# Designing a minibinder against a bacterial response regulator

The target is a bacterial response regulator, or possibly one domain of it: MSDSALNGKRILAVDDEPDVLESLEELILAAAPRCRVDRARTHAEAVARIAENRYDLAVLDIMGVDGFDLLQKLAAMGVPVVMLTAHALNPEALRKSIELGAWAYLPKEKLADIVPCLEEALTMEYPRGWGRMFDELKGFFNARFGERWMETDPRFWGGFESKIASWRGPKLK

The starting minibinder is: SPPGLMYYLQKEMFMRLARSMIEEAIRRFHAAGLISAERAREIRREGEEFLRRLERKAERFVERLERRLRRARAAQ

Modelled complex:
């Protein structure tokens, strides 16, 4: 039995195509039999799943089910997201995915590679690396502008804090 | 092949965010009279050096992630 890092994890898979969800679950469970995969075929279903459960990872269809909105929601909660695309991702869609905090993307033609992508998202190296660099940036601010620099304009600085939070990765509980 | 293109774009956006924050802070604190023009110039110089160091760290980090993703895909 494979000793995948995905074992014991809970993954949300969102796609309006049932065959894609079946393939995702089959691939994941074959490599990580103790992984839990929750499916959602609609935006409303995905939102309900997110509200009711805590996820370690998510896989989203970039073009369906209002995937950018879901990406924004999951990223704000610190959940690593891998975006799926039916075609080669155009530069603007890729830019938007990154701006909203996507961890990676994968063409559906390469769906067999999903398990390595998800395992990489779980290493915590990516969120911890960006987290450390954001901490260095906050240290620079504290040293030059004082520890309460965010209080000088909470609405303005709050926008940056939100973006920083989306790049720190999943919250530990 | 460009594995990890997303990671390089994230680095670009991270650096753009960091630079924007520093520049806006200098502008706002100077306009509010909280730092002098001389202090603002000093912080700008320190900020440029800090951003160069930060970018080198971000580049090395992205290279490590790209290498790991490529290795993981090759193991398929």
């Amino acid at each position: 039995m494979s000793d995948s890092a995905l074992n014991g994890k809970r993954i949300l898979a969102v796609d309006d195509e049932p065959d894609v969800l079946e393939s995702l679950e089959e691939l994941i469970l074959a490599a990580a039999p103790r992984c839990r995969v929750d499916r959602a075929r609609t935006h409303a279903e995905a939102v309900a799943r997110i509200a009711e459960n805590r996820y370690d990872l998510a896989v989203l269809d970039i073009m369906g089910v209002d995937g950018f909105d879901l990406l924004q929601k999951l990223a704000a909660m610190g959940v690593p997201v891998v975006m799926l695309t039916a075609h080669a991702l155009n530069p603007e869609a890729l830019r938007k995915s990154i701006e909203l905090g996507a961890w990676a993307y994968l063409p559906k033609e390469k769906l067999a590679d999903i398990v390595p992508c998800l395992e990489e998202a779980l290493t915590m190296e990516y969120p911890r690396g960006w987290g450390r660099m954001f901490d260095e940036l906050k240290g620079f601010f504290n040293a030059r502008f004082g520890e309460r620099w965010m209080e000088t304009d909470p609405r303005f600085w709050g926008g940056f804090e939100s973006k920083i939070a989306s790049w720190r990765g999943p919250k530990l509980k | 092949s460009p594995p990890g293109l997303m990671y390089y774009l994230q680095k670009e956006m991270f650096m753009r965010l960091a630079r924007s924050m520093i520049e806006e802070a200098i502008r706002r604190f100077h306009a509010a009279g909280l730092i002098s023009a001389e202090r603002a110039r000093e912080i700008r110089r320190e900020g440029e050096e800090f951003l160069r160091r930060l970018e080198r760290k971000a580049e090395r980090f992205v290279e490590r992630l790209e290498r790991r993703l490529r290795r993981a895909r090759a193991a398929q």

All structures and effects described here come from a prediction model, and real binding may differ.

## The central hydrophobic surface

Trial 1 makes G47D+F50N+K57R in helix 2 of the template, the best design so far, which is initially the starting sequence. G47 grazes target F140, F50 rests on target E136, L137 and F140, and K57 forms a salt bridge with target E136. The variant scores below the template. R57 keeps its bridge and D47 gains one with target R144, but N50 holds only F140. Losing the ring's nonpolar cover probably costs more than the new charge pair returns.

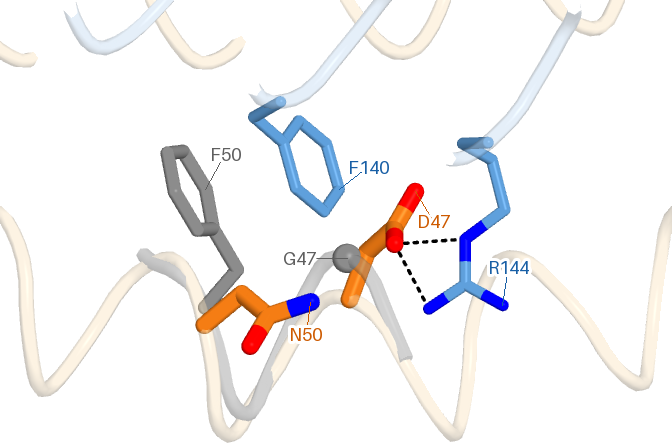
F50N and G47D beside target F140 and R144, with old side chains gray, new ones orange and target residues blue. Throughout, dashed lines are the polar contacts of just the one model drawn; some don't hold up in repeat predictions, and the text doesn't count them.

Trial 2 applies L5S+I22L+A25D to helix 1. L5 touches target L94, I22 touches target L137, F140 and F141, and A25 sits against target F141, F145 and W157. By the model, this design is less likely to bind. S5 loses contact, L22 only brushes the target, and D25 presses a carboxylate against F141 and F145. Both looser packing and a charge among aromatic rings may contribute.

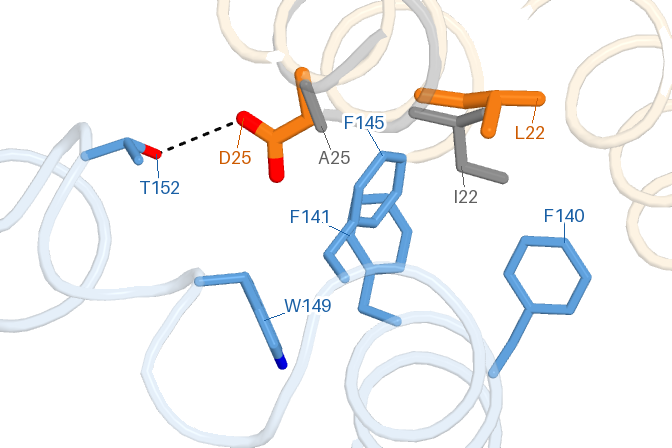
A25D and I22L with target F140, F141, F145, W149 and T152.

Trial 3 combines M13F+S20H+E46K. M13 contacts target I98, E99 and W167, S20 skims target F160, and E46 pairs with target R144. The score hardly moves, so the template stays. F13 adds target L94 and Y105, and H20 hydrogen-bonds to target E92, while K46 sets a positive charge beside R144. Gains and losses may cancel.

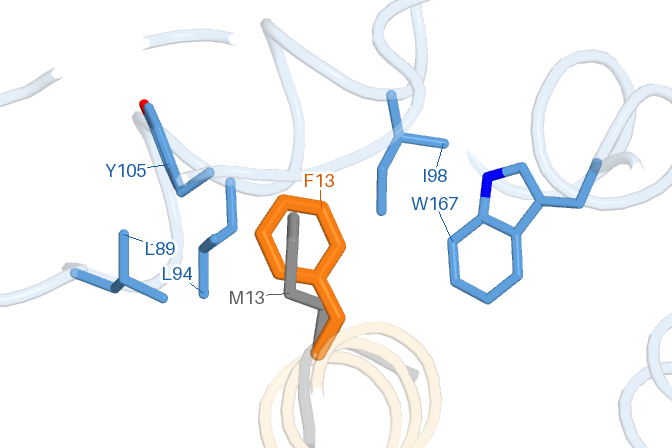
M13F with target L89, L94, I98, Y105 and W167.

## Helix 2 and outward-facing positions

In trial 4, F61M+A72R, F61 lies across target E125, Y126, G129, W130 and M133, whereas A72 just reaches target P116. The pair is expected neither to help nor to hurt. M61 retains G129, W130 and M133, and R72 finds no lasting partner. A flexible nonpolar chain seems an adequate substitute for the ring here.

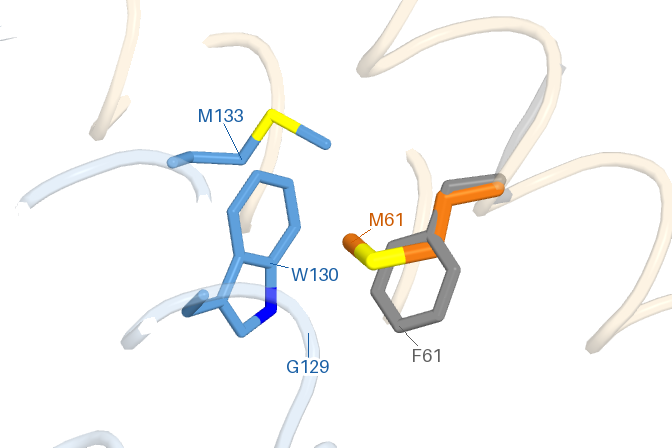
F61M with target G129, W130 and M133.

Trial 5, Y8R+E48R+E63R, changes residues with no steady hold on the target. It scores level with the template. The arginines make no steady contacts either, which probably explains why so large a change in charge matters so little.

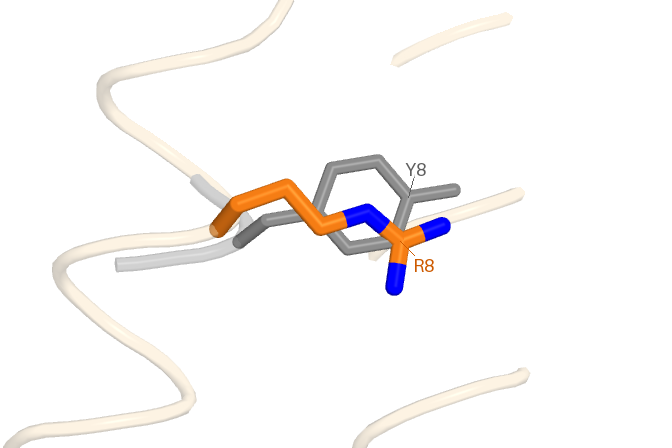
Y8R, with no target residue close enough to show.

Trial 6 tests L69I+R73Y near the end of helix 2, where L69 lightly touches target C117 and E120, and R73 grazes target D113. Predicted binding is essentially unchanged. I69 settles against E120 and Y73 against target P116, but such peripheral contacts appear to add little.

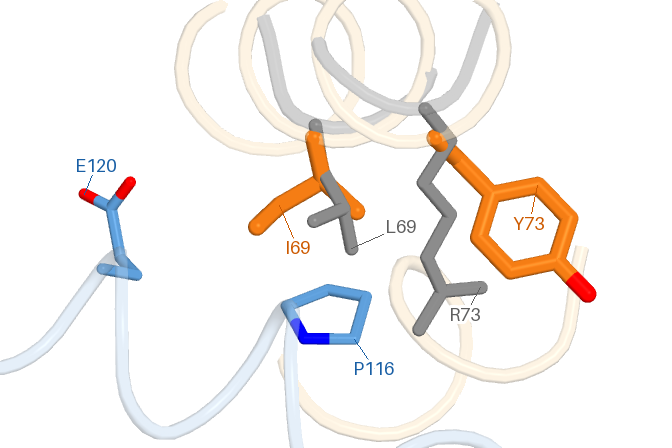
R73Y and L69I with target P116 and E120.

Trial 7 makes A58V+L69I+A72L. A58 faces target W130 and M133, while L69 and A72 have only the light contacts already described. The model rates it about as likely to bind as the template. V58 keeps the same partners, I69 meets target E120 and L72 meets target P116. The extra bulk seems to fit without benefit.

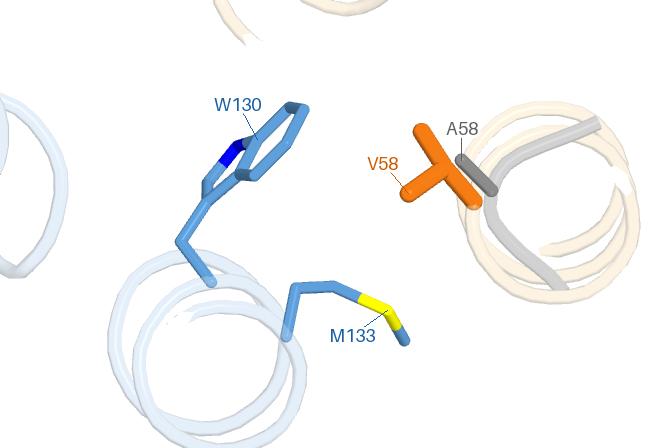
A58V with target W130 and M133.

## Along helix 1

Trial 8 introduces L5I+M13D+R28Y. L5 lies on target L94, M13 on target I98, E99 and W167, and R28 bridges to target D153 while resting on target F156. These mutations are expected to hurt. I5 loses contact, D13 keeps only W167, and Y28 trades the salt bridge for a hydrogen bond to the backbone of target T152. A short, charged residue at 13 plausibly suits this nonpolar patch poorly, though the other losses could also matter.

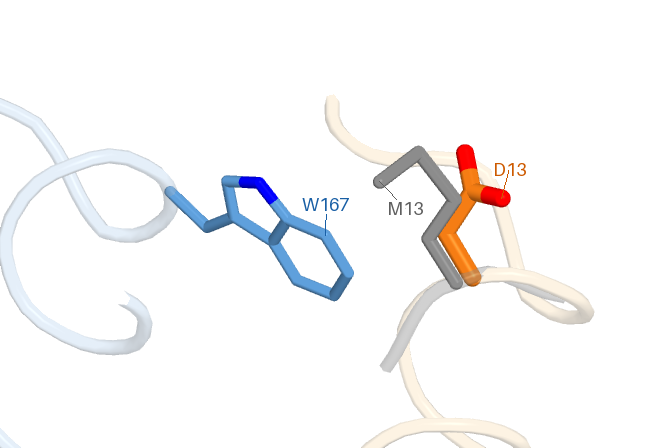
M13D with target W167.

In trial 9, E24Y+Q76L, E24 leans on target F156 and the terminal Q76 on target P116. The result is a near tie with the template. Y24 hydrogen-bonds to target D153 and lies against target F156 and W157, but binder R28 leaves F156 and L76 has no steady partner. The tyrosine may largely replace packing that was already there.

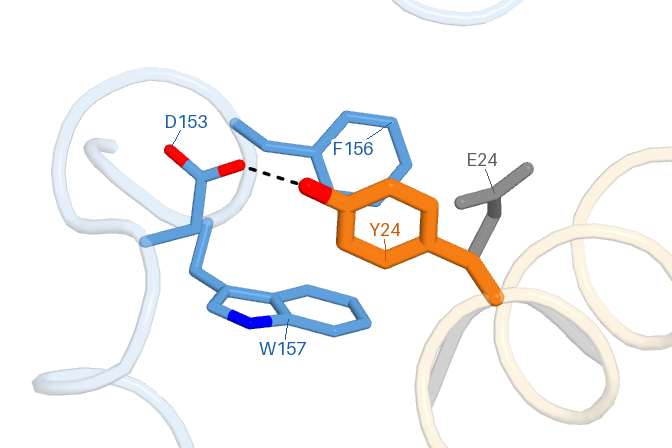
E24Y with target D153, F156 and W157.

Trial 10 is Y8R+A25G+E38A. Of the old residues, only A25 holds the target, at F141, F145 and W157. No appreciable effect is predicted, and the starting sequence remains the template. G25 only brushes those rings, and R8 and A38 stay clear of the target. Losing the methyl group at 25 therefore seems tolerable.

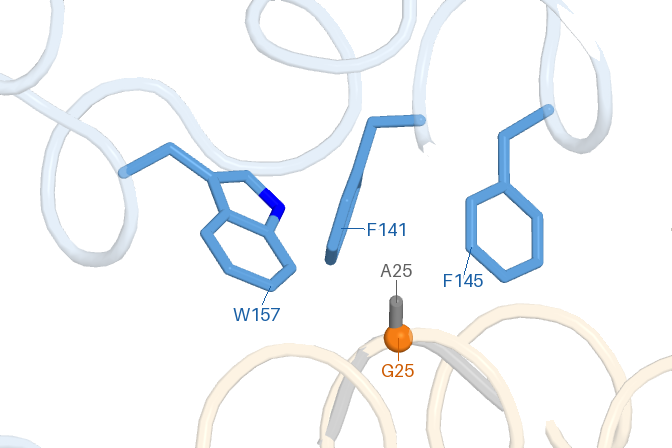
A25G with target F141, F145 and W157.

## The N-terminal end and its neighbors

Trial 11 makes M6L+L17F. M6 contacts target I98 and the stretch from A102 to Y105, while L17 contacts target F134, F160 and W167. The design scores above the template and replaces it. L6 occupies a different site, against target E120, A121 and M124, with a backbone hydrogen bond to E120. F17 spans target R95, I98, F134, L137 and F160, and binder Q10 gains a hydrogen bond to the backbone of target W103. A reseated helix tip and a better-filled hydrophobic pocket are both plausible causes, and this trial cannot separate them.

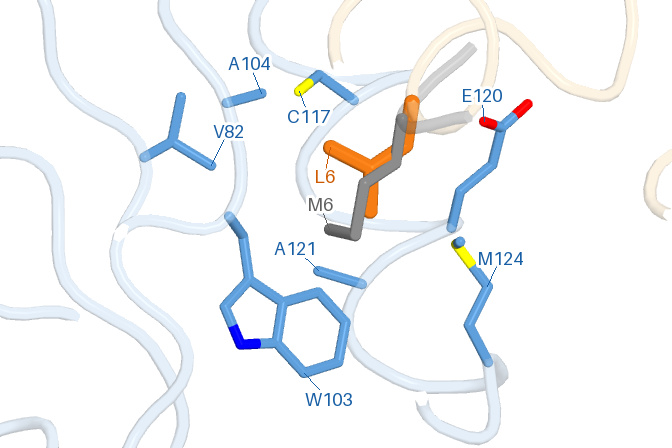
M6L with target V82, W103, A104, C117, E120, A121 and M124.

Trial 12 adds L5V+Y7P. In the new template, L5 touches target D113 and C117 and its backbone bonds to target E120, while Y7 rests on target M124 and P127. Binding becomes less likely, by the model. The binder shifts, neither new residue keeps a steady contact, and binder G4 and L6 lose their backbone bonds to E120. Losing this anchor may explain the drop.

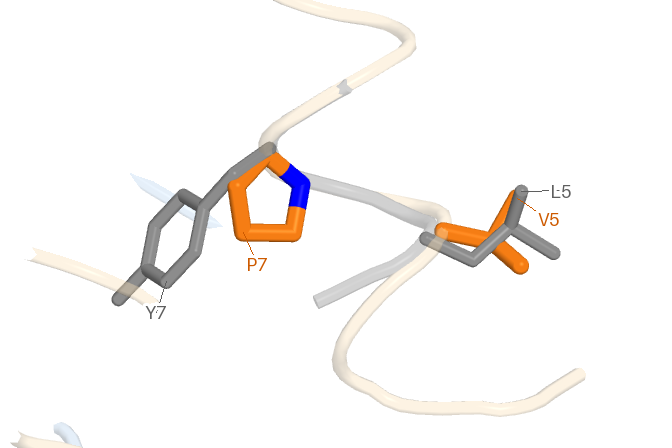
L5V and Y7P, with no target residue near enough to draw.

Trial 13 tries L5V+A25L+A72L. L5 has the same contacts around target C117, A25 sits among target F141, F145 and W157, and A72 has no steady partner. This combination scores below the template. L25 adds target W149 and L72 brushes the target near P116, but the binder shifts again, releasing V5 and breaking the backbone bonds to target E120. Since glycine was tolerated at 25 while variants with aspartate or leucine fell behind, space there may be limited, although neither was tested alone.

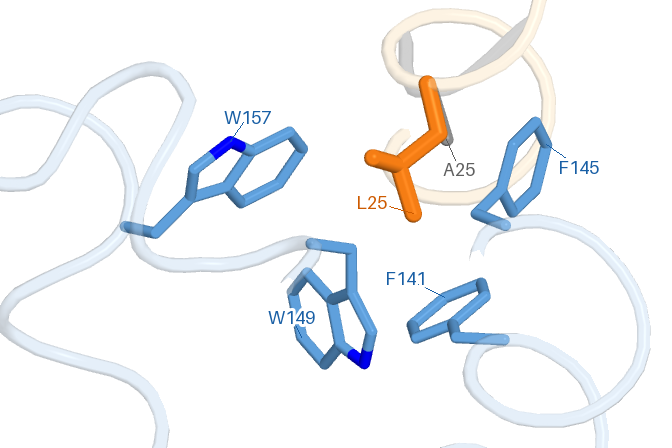
A25L with target F141, F145, W149 and W157.

Trial 14 combines L5V+Y8R+I26T. L5 again starts against target D113, C117 and E120, Y8 lacks a steady contact, and I26 grazes target F145. The set is expected to help, and all three mutations enter the template. This time V5 lies on target P116 and C117 and keeps its backbone bond to E120, and binder F14 regains target W167. R8 stays free and T26 still only grazes F145, so the contacts do not clearly explain the gain. The effect of valine at 5 seems to depend on its companions.

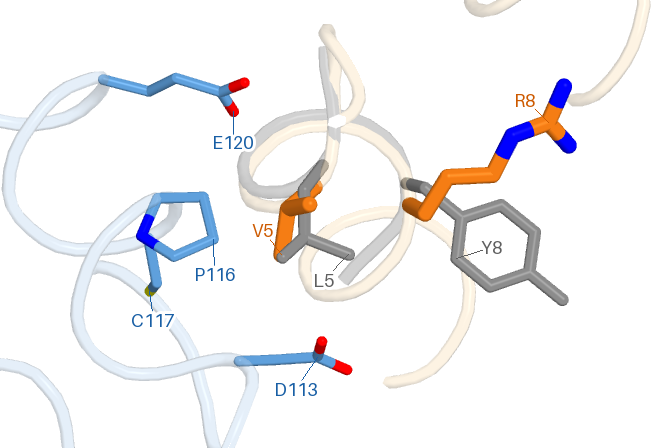
L5V and Y8R with target D113, P116, C117 and E120.

Trial 15 makes Q10H+M13I+F61M. Q10 hydrogen-bonds to target W130 and the backbone of target W103. M13 contacts target L94, I98, A104, Y105 and W167, and F61 covers target P127, G129, W130 and M133. The variant scores far below the template. H10 still lies against W130 but makes neither hydrogen bond, I13 loses A104, and M61 keeps its partners. F61M was tolerated on the earlier template, so the helix 1 mutations are the likelier cause, particularly the loss of glutamine's polar bonds.

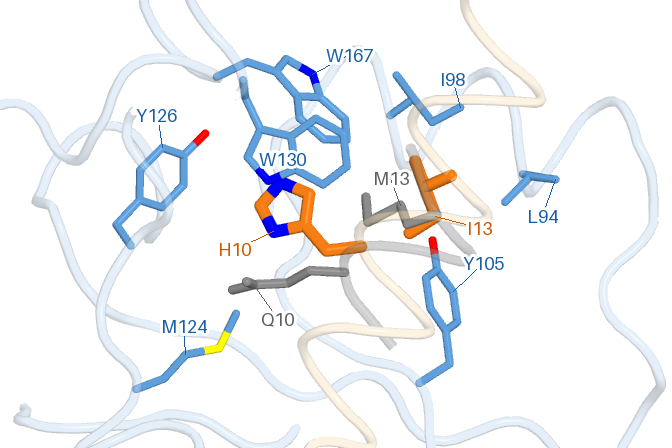
M13I and Q10H with target L94, I98, Y105, M124, Y126, W130 and W167.

Trial 16 tests P3V+Y7P+E49R. P3 skims target E120, Y7 rests on target M124 and P127, and E49 has no steady partner. The model finds this design more likely to bind, and it becomes the template. The new residues make little or no contact, but binder P2 gains target P116, L6 gains target C117 and F17 gains target I164. Proline is often tolerated in a helix's first turn and may help seat this one. Y7P also appeared in the lower-scoring trial 12, however, so any benefit probably depends on context.

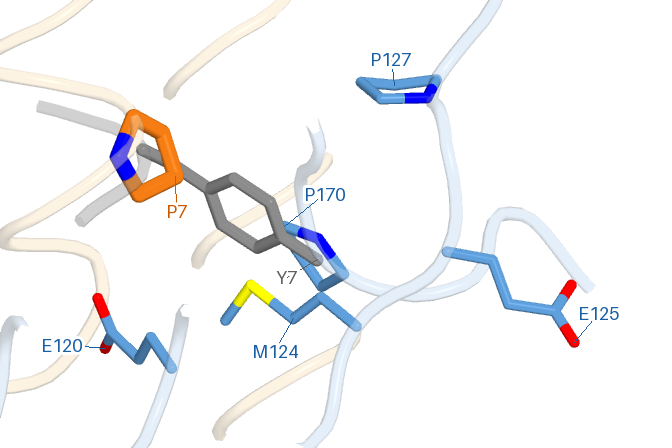
Y7P with target E120, M124, E125, P127 and P170.

## The resulting design

The best design comes from trial 16 and carries P3V+L5V+M6L+Y7P+Y8R+L17F+I26T+E49R. It scores far above the start, and its interface is predicted with confidence.

Its sequence is: SPVGVLPRLQKEMFMRFARSMIEEATRRFHAAGLISAERAREIRREGERFLRRLERKAERFVERLERRLRRARAAQ

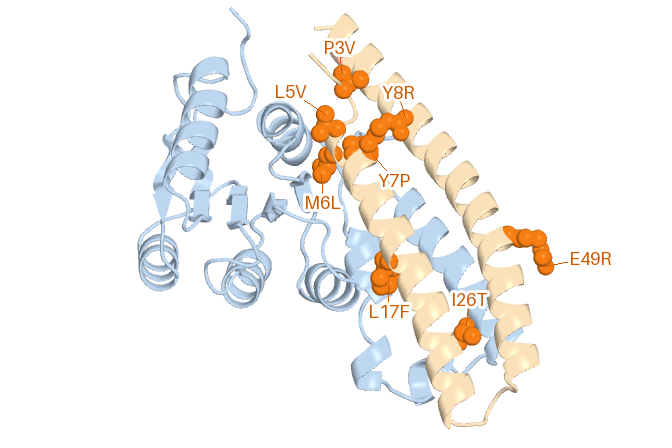
The final complex, with the target pale blue, the binder pale orange and the side chains that differ from the start as orange spheres.

## What the target favors

The predictions favor a long nonpolar face on helix 1, fastened by a few polar bonds. At its tip, binder V5 and L6 pack near target C117, and the backbone of binder residues 4 to 6 bonds to target E120. Position 10 appears to suit glutamine, which bonds to target W103 and W130. Position 13 takes methionine, or phenylalanine on the starting template. Binder F14 and F17 supply rings around target F134, while M21, I22 and a small residue at 25 fit against target F141 and its aromatic neighbors.

On helix 2, the model favors large nonpolar side chains at 50, against target L137 and F140, and at 61, against target W130 and M133. Binder R28, E46 and K57 form salt bridges with target D153, R144 and E136, though none is shown to be essential.

The changes to avoid, each seen only in combination, are aspartate at 13 or 25, leucine at 25, asparagine at 50, histidine at 10 together with isoleucine at 13, and any set that pulls the helix tip off target E120. Extra bulk at the far end of helix 2 and charge changes away from the interface are predicted to bring little on their own.